User: I'd like to learn what makes a binder better against one target, a DUF2442 domain-containing protein from Bacillales. The binder is a nanobody, numbered sequentially along its chain. How does the starting design sit?
Target sequence: MVLVKSVKPLPDGWLYITFDNEEQKIVDIKPHMKGILEKLKDSEFFKQVFVDPELETVSWPEELDLDPDNFYKQGINIGVIENLSKILSKEKLAGKIKFDENNHREKA
Starting design: DVQLVESGGGLVQAGGSLGLSCAASGTLSRVNLMGWYRQAPGKQREMVATSLTASLLFYADSAKGRFTISRDNAKNTVYLQMNSLKPEDTAVYYCNYQALGPDGNTPRYWGQGTQVTVSS

A model of the two together, with the target as the first chain:
């Protein structure tokens, strides 16, 4: 069973995910937007994705979640793509608090 | 094998614009990155912009706001529109194709390179 360490929304129904085994993948979520998950087609709702702190799954408001086992194998490993992981890591923090790559917290 | 044919490039004055194109042929993967790298004299090759889909586009900091990458999947062709060019943009520009698969086999292919020279 694979667990999610962090998640970031990307355009067009994609997620940037770091798993607990340190793999970094981008995953197309569009095939999973069925049934109760059809709300994910709304980009503003999709952007509210987070990691459930207890289950370590990909979650959204209104108790919607997606088990990592459903998408892990379809994910494209980007940890070996020299520039992409760096760009995606840098652009995850839009807001008043920035984290450096050494997990050092900084106030805006 | 993937073959890449680049076109465009040349000499332009600072503040000017150039467009590059790159067409891929051969044994193409369904999921791939296509984009542009550059190498100036005495410097390492660096990414300028790359694309995964027509909507999933990535830019180096030096390219943001001035360069636009676009992609025509039907023609397996990627374009780079470069505006507001500076002398610092002078380099050989290389098309890059990187096949992607879930198994982590991600071979990379390079074009021949095209010279872009921006005069002050």
């Amino acid at each position: 069973m694979v667990l999610v360490k962090s998640v970031k929304p990307l355009p067009d129904g994609w997620l940037y995910i770091t798993f607990d085994n340190e793999e970094q993948k981008i995953v197309d979520i569009k095939p999973h937007m069925k049934g109760i998950l059809e709300k994910l087609k709304d980009s503003e709702f999709f952007k509210q994705v987070f990691v459930d702190p207890e289950l370590e799954t990909v979650s959204w408001p209104e108790e919607l979640d997606l088990d990592p086992d459903n998408f892990y194998k379809q994910g494209i490993n980007i940890g070996v793509i020299e520039n992409l992981s760096k760009i995606l890591s840098k652009e995850k923090l839009a807001g008043k608090i920035k984290f450096d790559e050494n997990n050092h917290r900084e106030k805006a | 094998d993937v073959q890449l044919v680049e076109s465009g490039g040349g000499l332009v004055q600072a503040g000017g614009s150039l467009g590059l194109s790159c067409a891929a042929s051969g044994t193409l993967s369904r999921v791939n990155l296509m984009g542009w790298y550059r190498q100036a004299p005495g410097k390492q090759r660096e990414m300028v912009a790359t694309s995964l889909t027509a909507s999933l586009l990535f830019y180096a900091d030096s390219a943001k706001g001035r360069f636009t990458i676009s992609r025509d999947n039907a023609k397996n062709t990627v374009y780079l529109q470069m505006n507001s060019l500076k002398p610092e943009d002078t380099a050989v520009y290389y098309c890059n194709y990187q096949a992607l698969g879930p198994d982590g086999n991600t071979p990379r292919y390079w074009g021949q390179g095209t010279q872009v020279t921006v005069s002050s």

Model: All the structures and binding effects we discuss are computed predictions; none has been measured. In the model, the binder lays a mostly greasy surface on the target. From CDR1, Val31 meets the target's Ile76, and Leu33 meets Ile81 and Leu84. In CDR2, Leu56 rests against the target's Leu10 and Trp14, while Phe58 sits among Leu84, Ile87 and Leu88. Leu100 in CDR3 also reaches Ile76, and framework Met47 touches Asn83.

User: The first round combines L33D, T53D and Y59N. What happens?

Model: This trio is predicted to diminish binding, so the starting design remains the parent. Leu33 loses its modelled place beside the target's Ile81 and Leu84, and Thr53 its light touch on Trp14; Tyr59 has no steady contact to lose. No reliable placement emerges for the new side chains. A charged Asp in place of greasy Leu33 is a likely problem, but the three substitutions can't be separated.

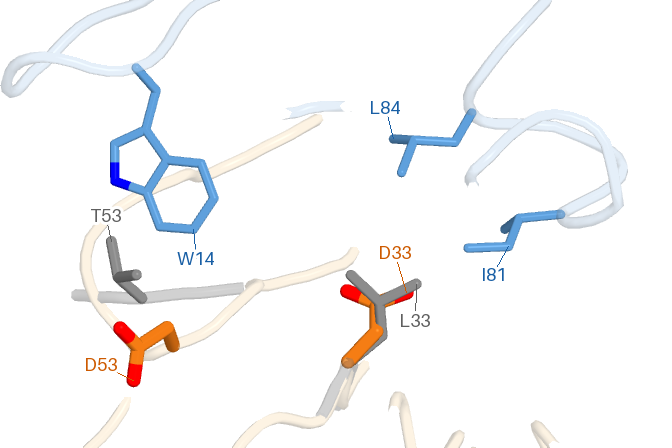
L33D and T53D, with the old side chains gray, the new ones orange and the target's Trp14, Ile81 and Leu84 blue; the variant is laid onto the earlier pose. The close-ups each come from a single predicted structure, whose polar contacts are dashed; the text follows the consensus of the predictions, so the two can differ.

User: Next is T53S alone, in CDR2. Does trimming that side chain matter?

Model: It is predicted to leave binding about the same, and the parent stays. The binder's light contact moves from the target's Trp14 to Asp12 as the pose shifts. Ser keeps the hydroxyl of Thr and is slightly smaller, which probably explains the small effect.

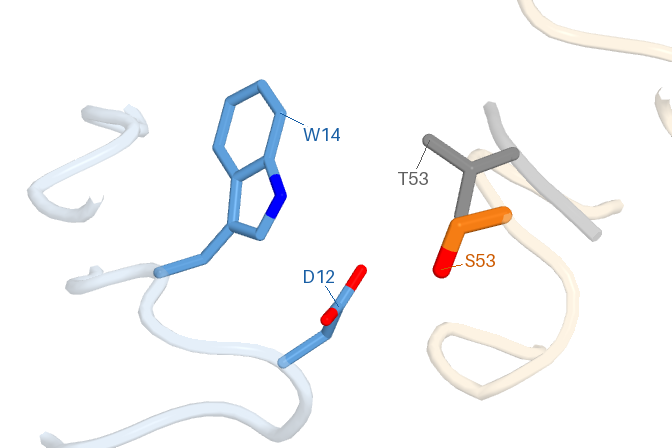
T53S beside the target's Asp12 and Trp14.

User: And S55A, also in CDR2?

Model: Predicted binding is essentially unchanged, so this one isn't carried forward either. Ser55 grazes the target's Pro11 and Asp12; Ala55 sits more firmly against Asp12 but loses Pro11. The hydroxyl seems to contribute little here.

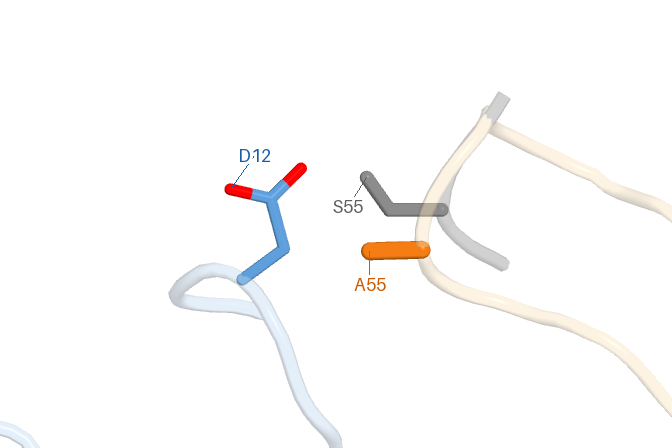
S55A next to the target's Asp12.

User: This round makes three substitutions together: V31N in CDR1, T53S again, and G101S in CDR3.

Model: The set is predicted to boost binding, and all three become part of the parent. Asn31 keeps Val31's contact with the target's Ile76 and adds Trp14. Ser53 lightly meets Asp12, and Ser101 makes a slight contact with Ile76 where Gly101 had none. The pose shifts too. T53S made little difference alone, so V31N, G101S or the combination may matter more, but the round can't say which.

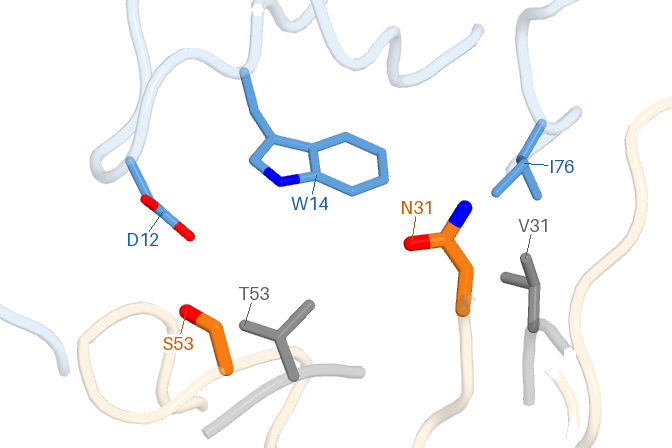
V31N and T53S, with the target's Asp12, Trp14 and Ile76.

User: From that parent, what does Y59W do at the edge of CDR2?

Model: Little overall: binding is predicted to hold level, and Tyr59 stays. The contacts do change. Tyr59 brushes the target's Ile87, whereas Trp59 lies against Lys96 and Lys98, and the binder's Asp61 gains a salt bridge with Lys96. Why these gains bring no predicted benefit isn't clear from the contacts.

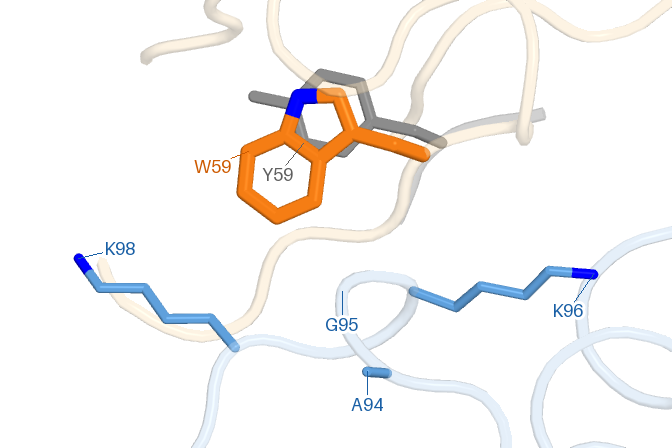
Y59W, with the target's Ala94, Gly95, Lys96 and Lys98.

User: Now L56V, a smaller greasy side chain in CDR2.

Model: This substitution is predicted to boost binding, and Val56 joins the parent. Leu56 touches the target's Leu10, Pro11 and Trp14; Val56 keeps only Pro11. Fewer contacts don't explain a gain, though the smaller side chain may simply fit this spot with less crowding.

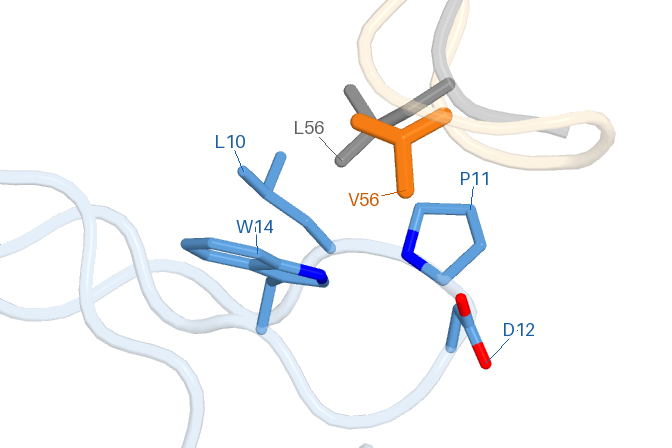
L56V, with the target's Leu10, Pro11, Asp12 and Trp14.

User: The next round joins L33I, S53H and Y59I.

Model: Together they are predicted to diminish binding greatly, so the parent is kept. It has Leu33 against the target's Ile81, Ser53 lightly at Asp12 and Tyr59 at Ile87. The model can't place any of the three replacements with confidence. His53 is much bulkier than Ser, which may be part of the trouble, but the blame can't be assigned.

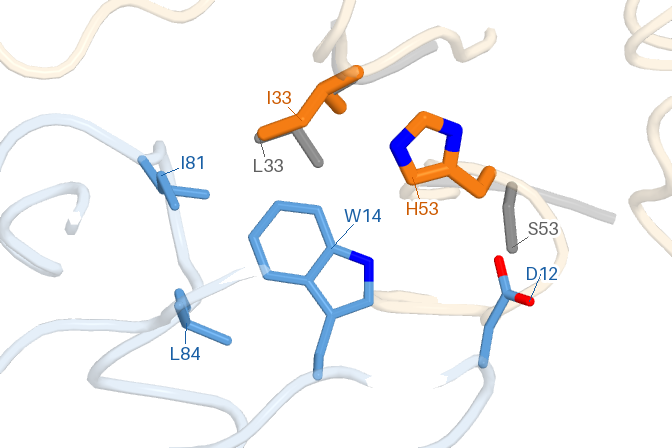
L33I and S53H, with the target's Asp12, Trp14, Ile81 and Leu84.

User: What about L33D, S55G and Y59W together?

Model: Predicted binding falls sharply, and none of them is kept. The binder adopts a different pose: Asp33 leaves the target's Ile81 for a faint touch on Leu10, while Gly55 and Trp59 make no steady contact. Y59W was neutral alone on an earlier parent, so L33D is a natural suspect, its charge being poorly suited to greasy neighbors. That remains an inference.

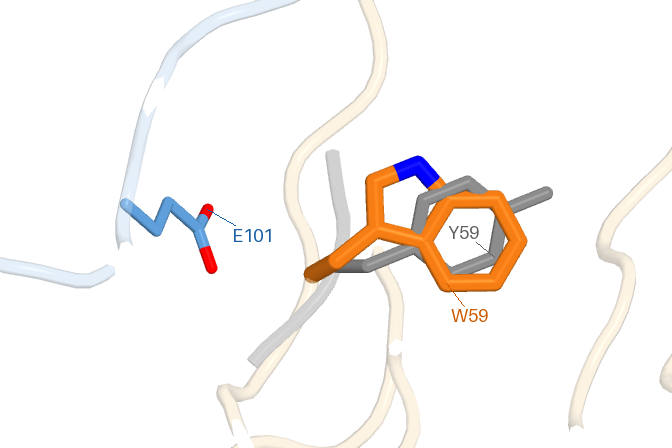
Y59W near the target's Glu101, with the old binder laid onto the new pose.

User: S101I changes one CDR3 position. How does it fare?

Model: It is predicted to diminish binding, so Ser101 stays. Ser101 lightly touches the target's Ile76, and Ile101 loses even that. Added greasiness doesn't help beside a greasy neighbor here, perhaps because the larger side chain fits poorly.

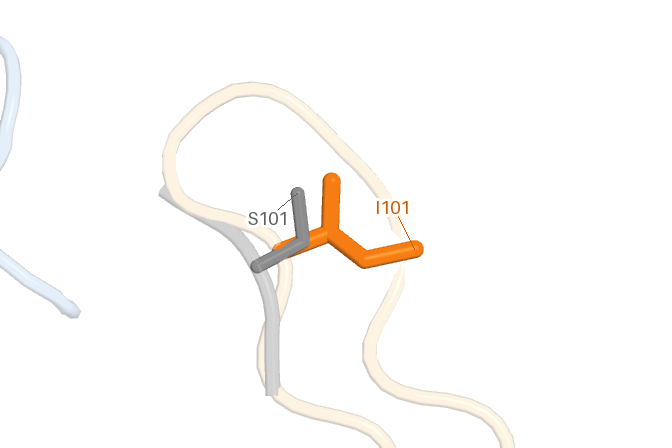
S101I in CDR3, where no target residue is close enough to be drawn.

User: Then come N31I, L52H and R108K in a single round.

Model: A large predicted loss of binding follows, and the parent is unchanged. Before the substitutions, Asn31 meets the target's Trp14, Leu52 lies against Trp14 and Ile26, and Arg108 has no steady contact. Afterward, no dependable placement is found for any of the three. Putting a more polar His where Leu52 meets greasy residues is a plausible cause, though the round doesn't isolate it.

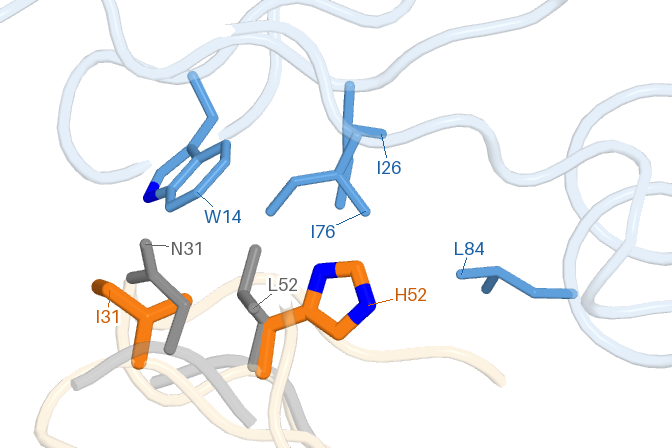
N31I and L52H, with the target's Trp14, Ile26, Ile76 and Leu84; the variant is laid onto the earlier pose.

User: L33Y, S53E and F58K come next, spanning CDR1 and CDR2.

Model: This trio, too, is predicted to diminish binding by a wide margin, and it is dropped. In the parent, Leu33 meets the target's Ile81, Ser53 grazes Asp12 and Phe58 sits against Leu84 and Leu88. The modelled variant offers no trustworthy contacts. Charge is the likely difficulty: Lys58 would face greasy residues, and Glu53 would approach an acidic Asp. Neither effect is separated from L33Y.

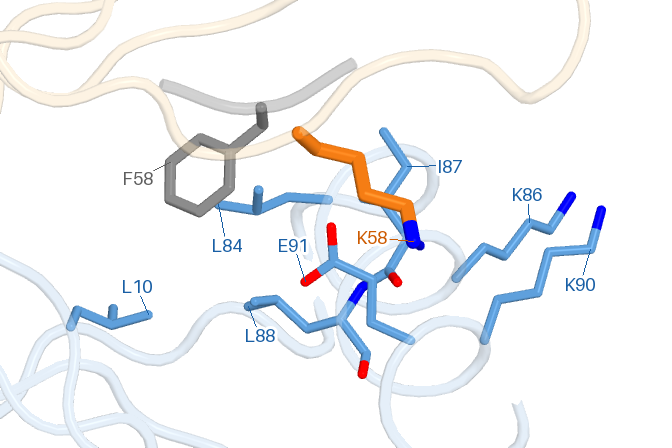
F58K, with the target's Leu10, Leu84, Lys86, Ile87, Leu88, Lys90 and Glu91; the variant is laid onto the earlier pose.

User: T106M is a single substitution late in CDR3, where Thr106 has no steady contact.

Model: It is predicted to boost binding, and Met106 enters the parent. The new side chain lightly reaches the target's Ile76, Asn77 and Val80. Elsewhere, the binder's Met47 gains Leu84, Phe58 gains Leu10 and Gln98 gains Ile81. Met is longer and greasier than Thr, which probably lets it use this patch.

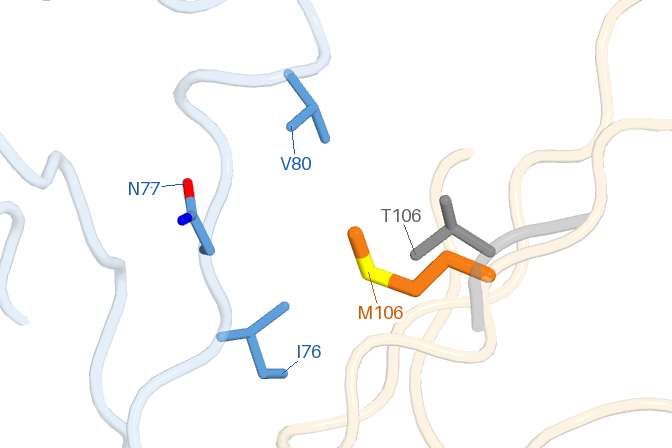
T106M, with the target's Ile76, Asn77 and Val80.

User: Would a big aromatic help at the start of CDR2, with T50Y?

Model: No, it is predicted to diminish binding, and Thr50 remains. Thr50's light contact with the target's Leu84 disappears, as do Met47's contact with Leu84 and Phe58's with Leu10. Tyr is probably too large for this position.

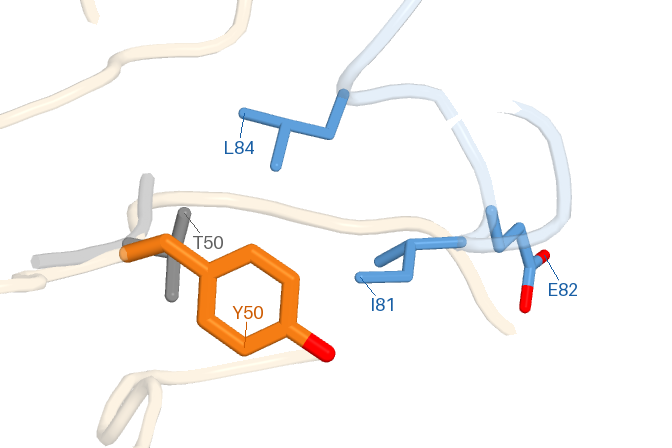
T50Y, with the target's Ile81, Glu82 and Leu84.

User: Could another greasy residue replace the new Met, as in M106L?

Model: That swap is predicted to diminish binding, so Met106 holds its place. Leu106 still brushes the target's Asn77 and Val80 but loses Ile76. Leu is also greasy, so Met's longer reach may be what counts.

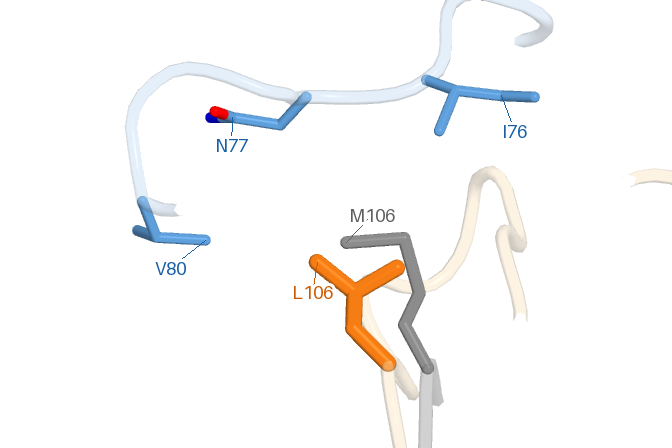
M106L, with the target's Ile76, Asn77 and Val80.

User: Now N31L, S53R and F58W together.

Model: Predicted binding drops steeply, and the parent stands. The binder settles in a different pose. Leu31 trades the target's Trp14 and Ile76 for Tyr16 and Ile78. Arg53 leaves Asp12 for Ile81 and Glu82, and its backbone hydrogen-bonds to Ser85. Trp58 keeps Leu10 but swaps Leu84 and Leu88 for Pro11 and Trp14. So many contacts with a poor prediction show that contact count alone is a weak guide; which substitution drives the change is unresolved.

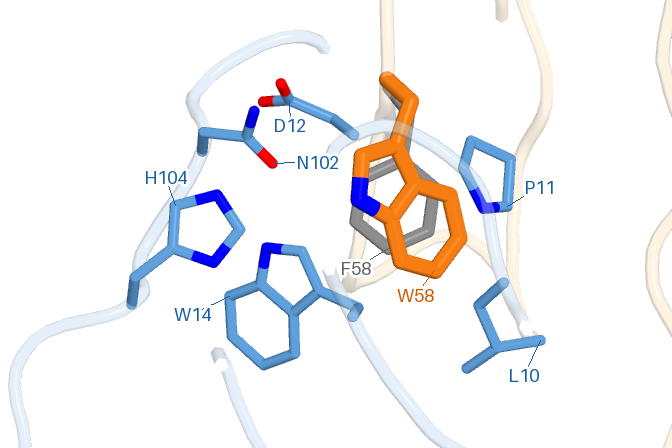
F58W, with the target's Leu10, Pro11, Asp12, Trp14, Asn102 and His104; the old binder is laid onto the new pose.

User: What does S53L do by itself?

Model: This single substitution is predicted to diminish binding severely, so Ser53 stays. Leu53 makes no steady contact, Ser53's light touch on the target's Asp12 is gone, and the whole pose differs. A bulky, greasy side chain seems ill suited beside an acidic residue.

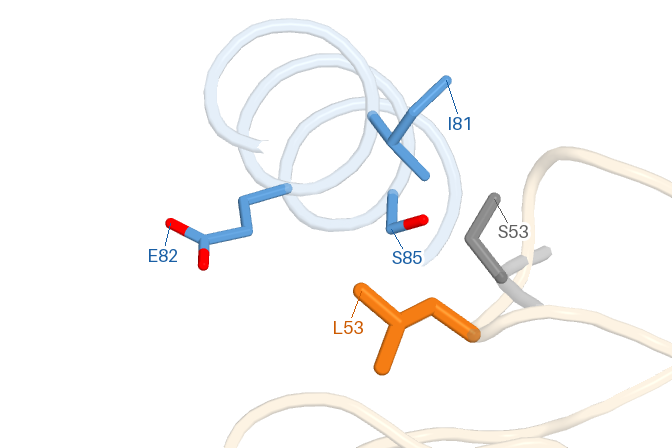
S53L, with the target's Ile81, Glu82 and Ser85; the old binder is laid onto the new pose.

User: And L100I in CDR3, a swap between two greasy residues of equal size?

Model: Even so, it is predicted to diminish binding greatly, and Leu100 is retained. Leu100 rests against the target's Ile76; the model finds no confident position for Ile100. With size and greasiness matched, the different branching is the likely issue.

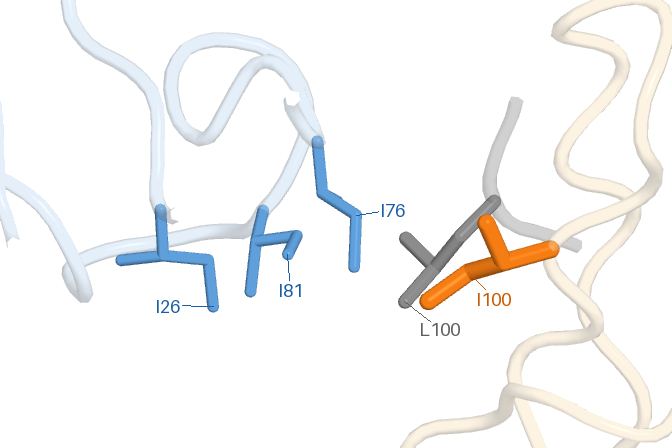
L100I, with the target's Ile26, Ile76 and Ile81.

User: Which design comes out best overall, then?

Model: It is the parent from the T106M round, carrying V31N, T53S, L56V, G101S and T106M. Its binding is predicted to be far stronger than the starting design's, with a confidently modelled interface, though whether it really binds is unknown.
Final design: DVQLVESGGGLVQAGGSLGLSCAASGTLSRNNLMGWYRQAPGKQREMVATSLSASVLFYADSAKGRFTISRDNAKNTVYLQMNSLKPEDTAVYYCNYQALSPDGNMPRYWGQGTQVTVSS

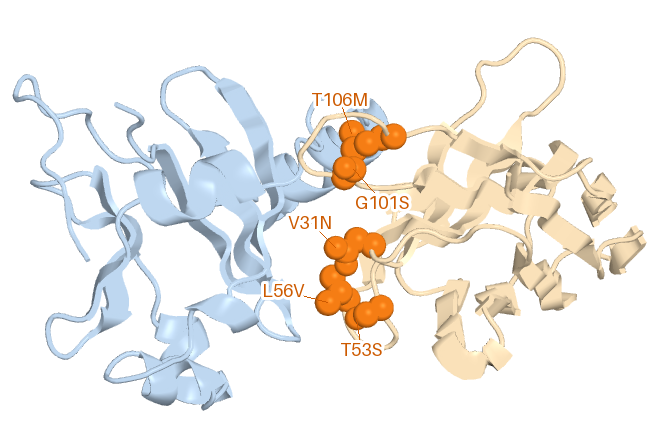
The whole final complex, with the target pale blue, the binder pale orange and the side chains that differ from the start as orange spheres.

User: So what does this target want from a binder?

Model: The predictions favor well-shaped greasy side chains against its greasy patch. Leu100 at the target's Ile76 is the clearest case, since even Ile fails there alone. Leu33 near Ile81, Leu52 at Trp14 and Ile26, and Phe58 at Leu10, Leu84 and Leu88 also look worth keeping, but their replacements were only tried in groups.

Size matters as much as greasiness. Val56 is favored over Leu at Pro11, and Met106 over both Thr and Leu near Ile76, Asn77 and Val80. Keep Thr50 rather than Tyr, and Ser101 rather than Ile. Position 53, by Asp12, suits small Ser or Thr; Leu alone is strongly disfavored, and Asp, His, Glu and Arg all appear in losing groups.

Asn31, which meets Trp14 and Ile76, belongs to a winning group, and its Ile and Leu replacements to losing ones, so support for it is suggestive. Positions 55 and 59 look more forgiving: S55A and Y59W are neutral alone. At the rim, the binder's Asp61 and Lys64 form modelled salt bridges with the target's Lys90 and Glu91, sensible to preserve though never tested. Above all, avoid placing charge against the greasy patch or bulk where the fit is tight.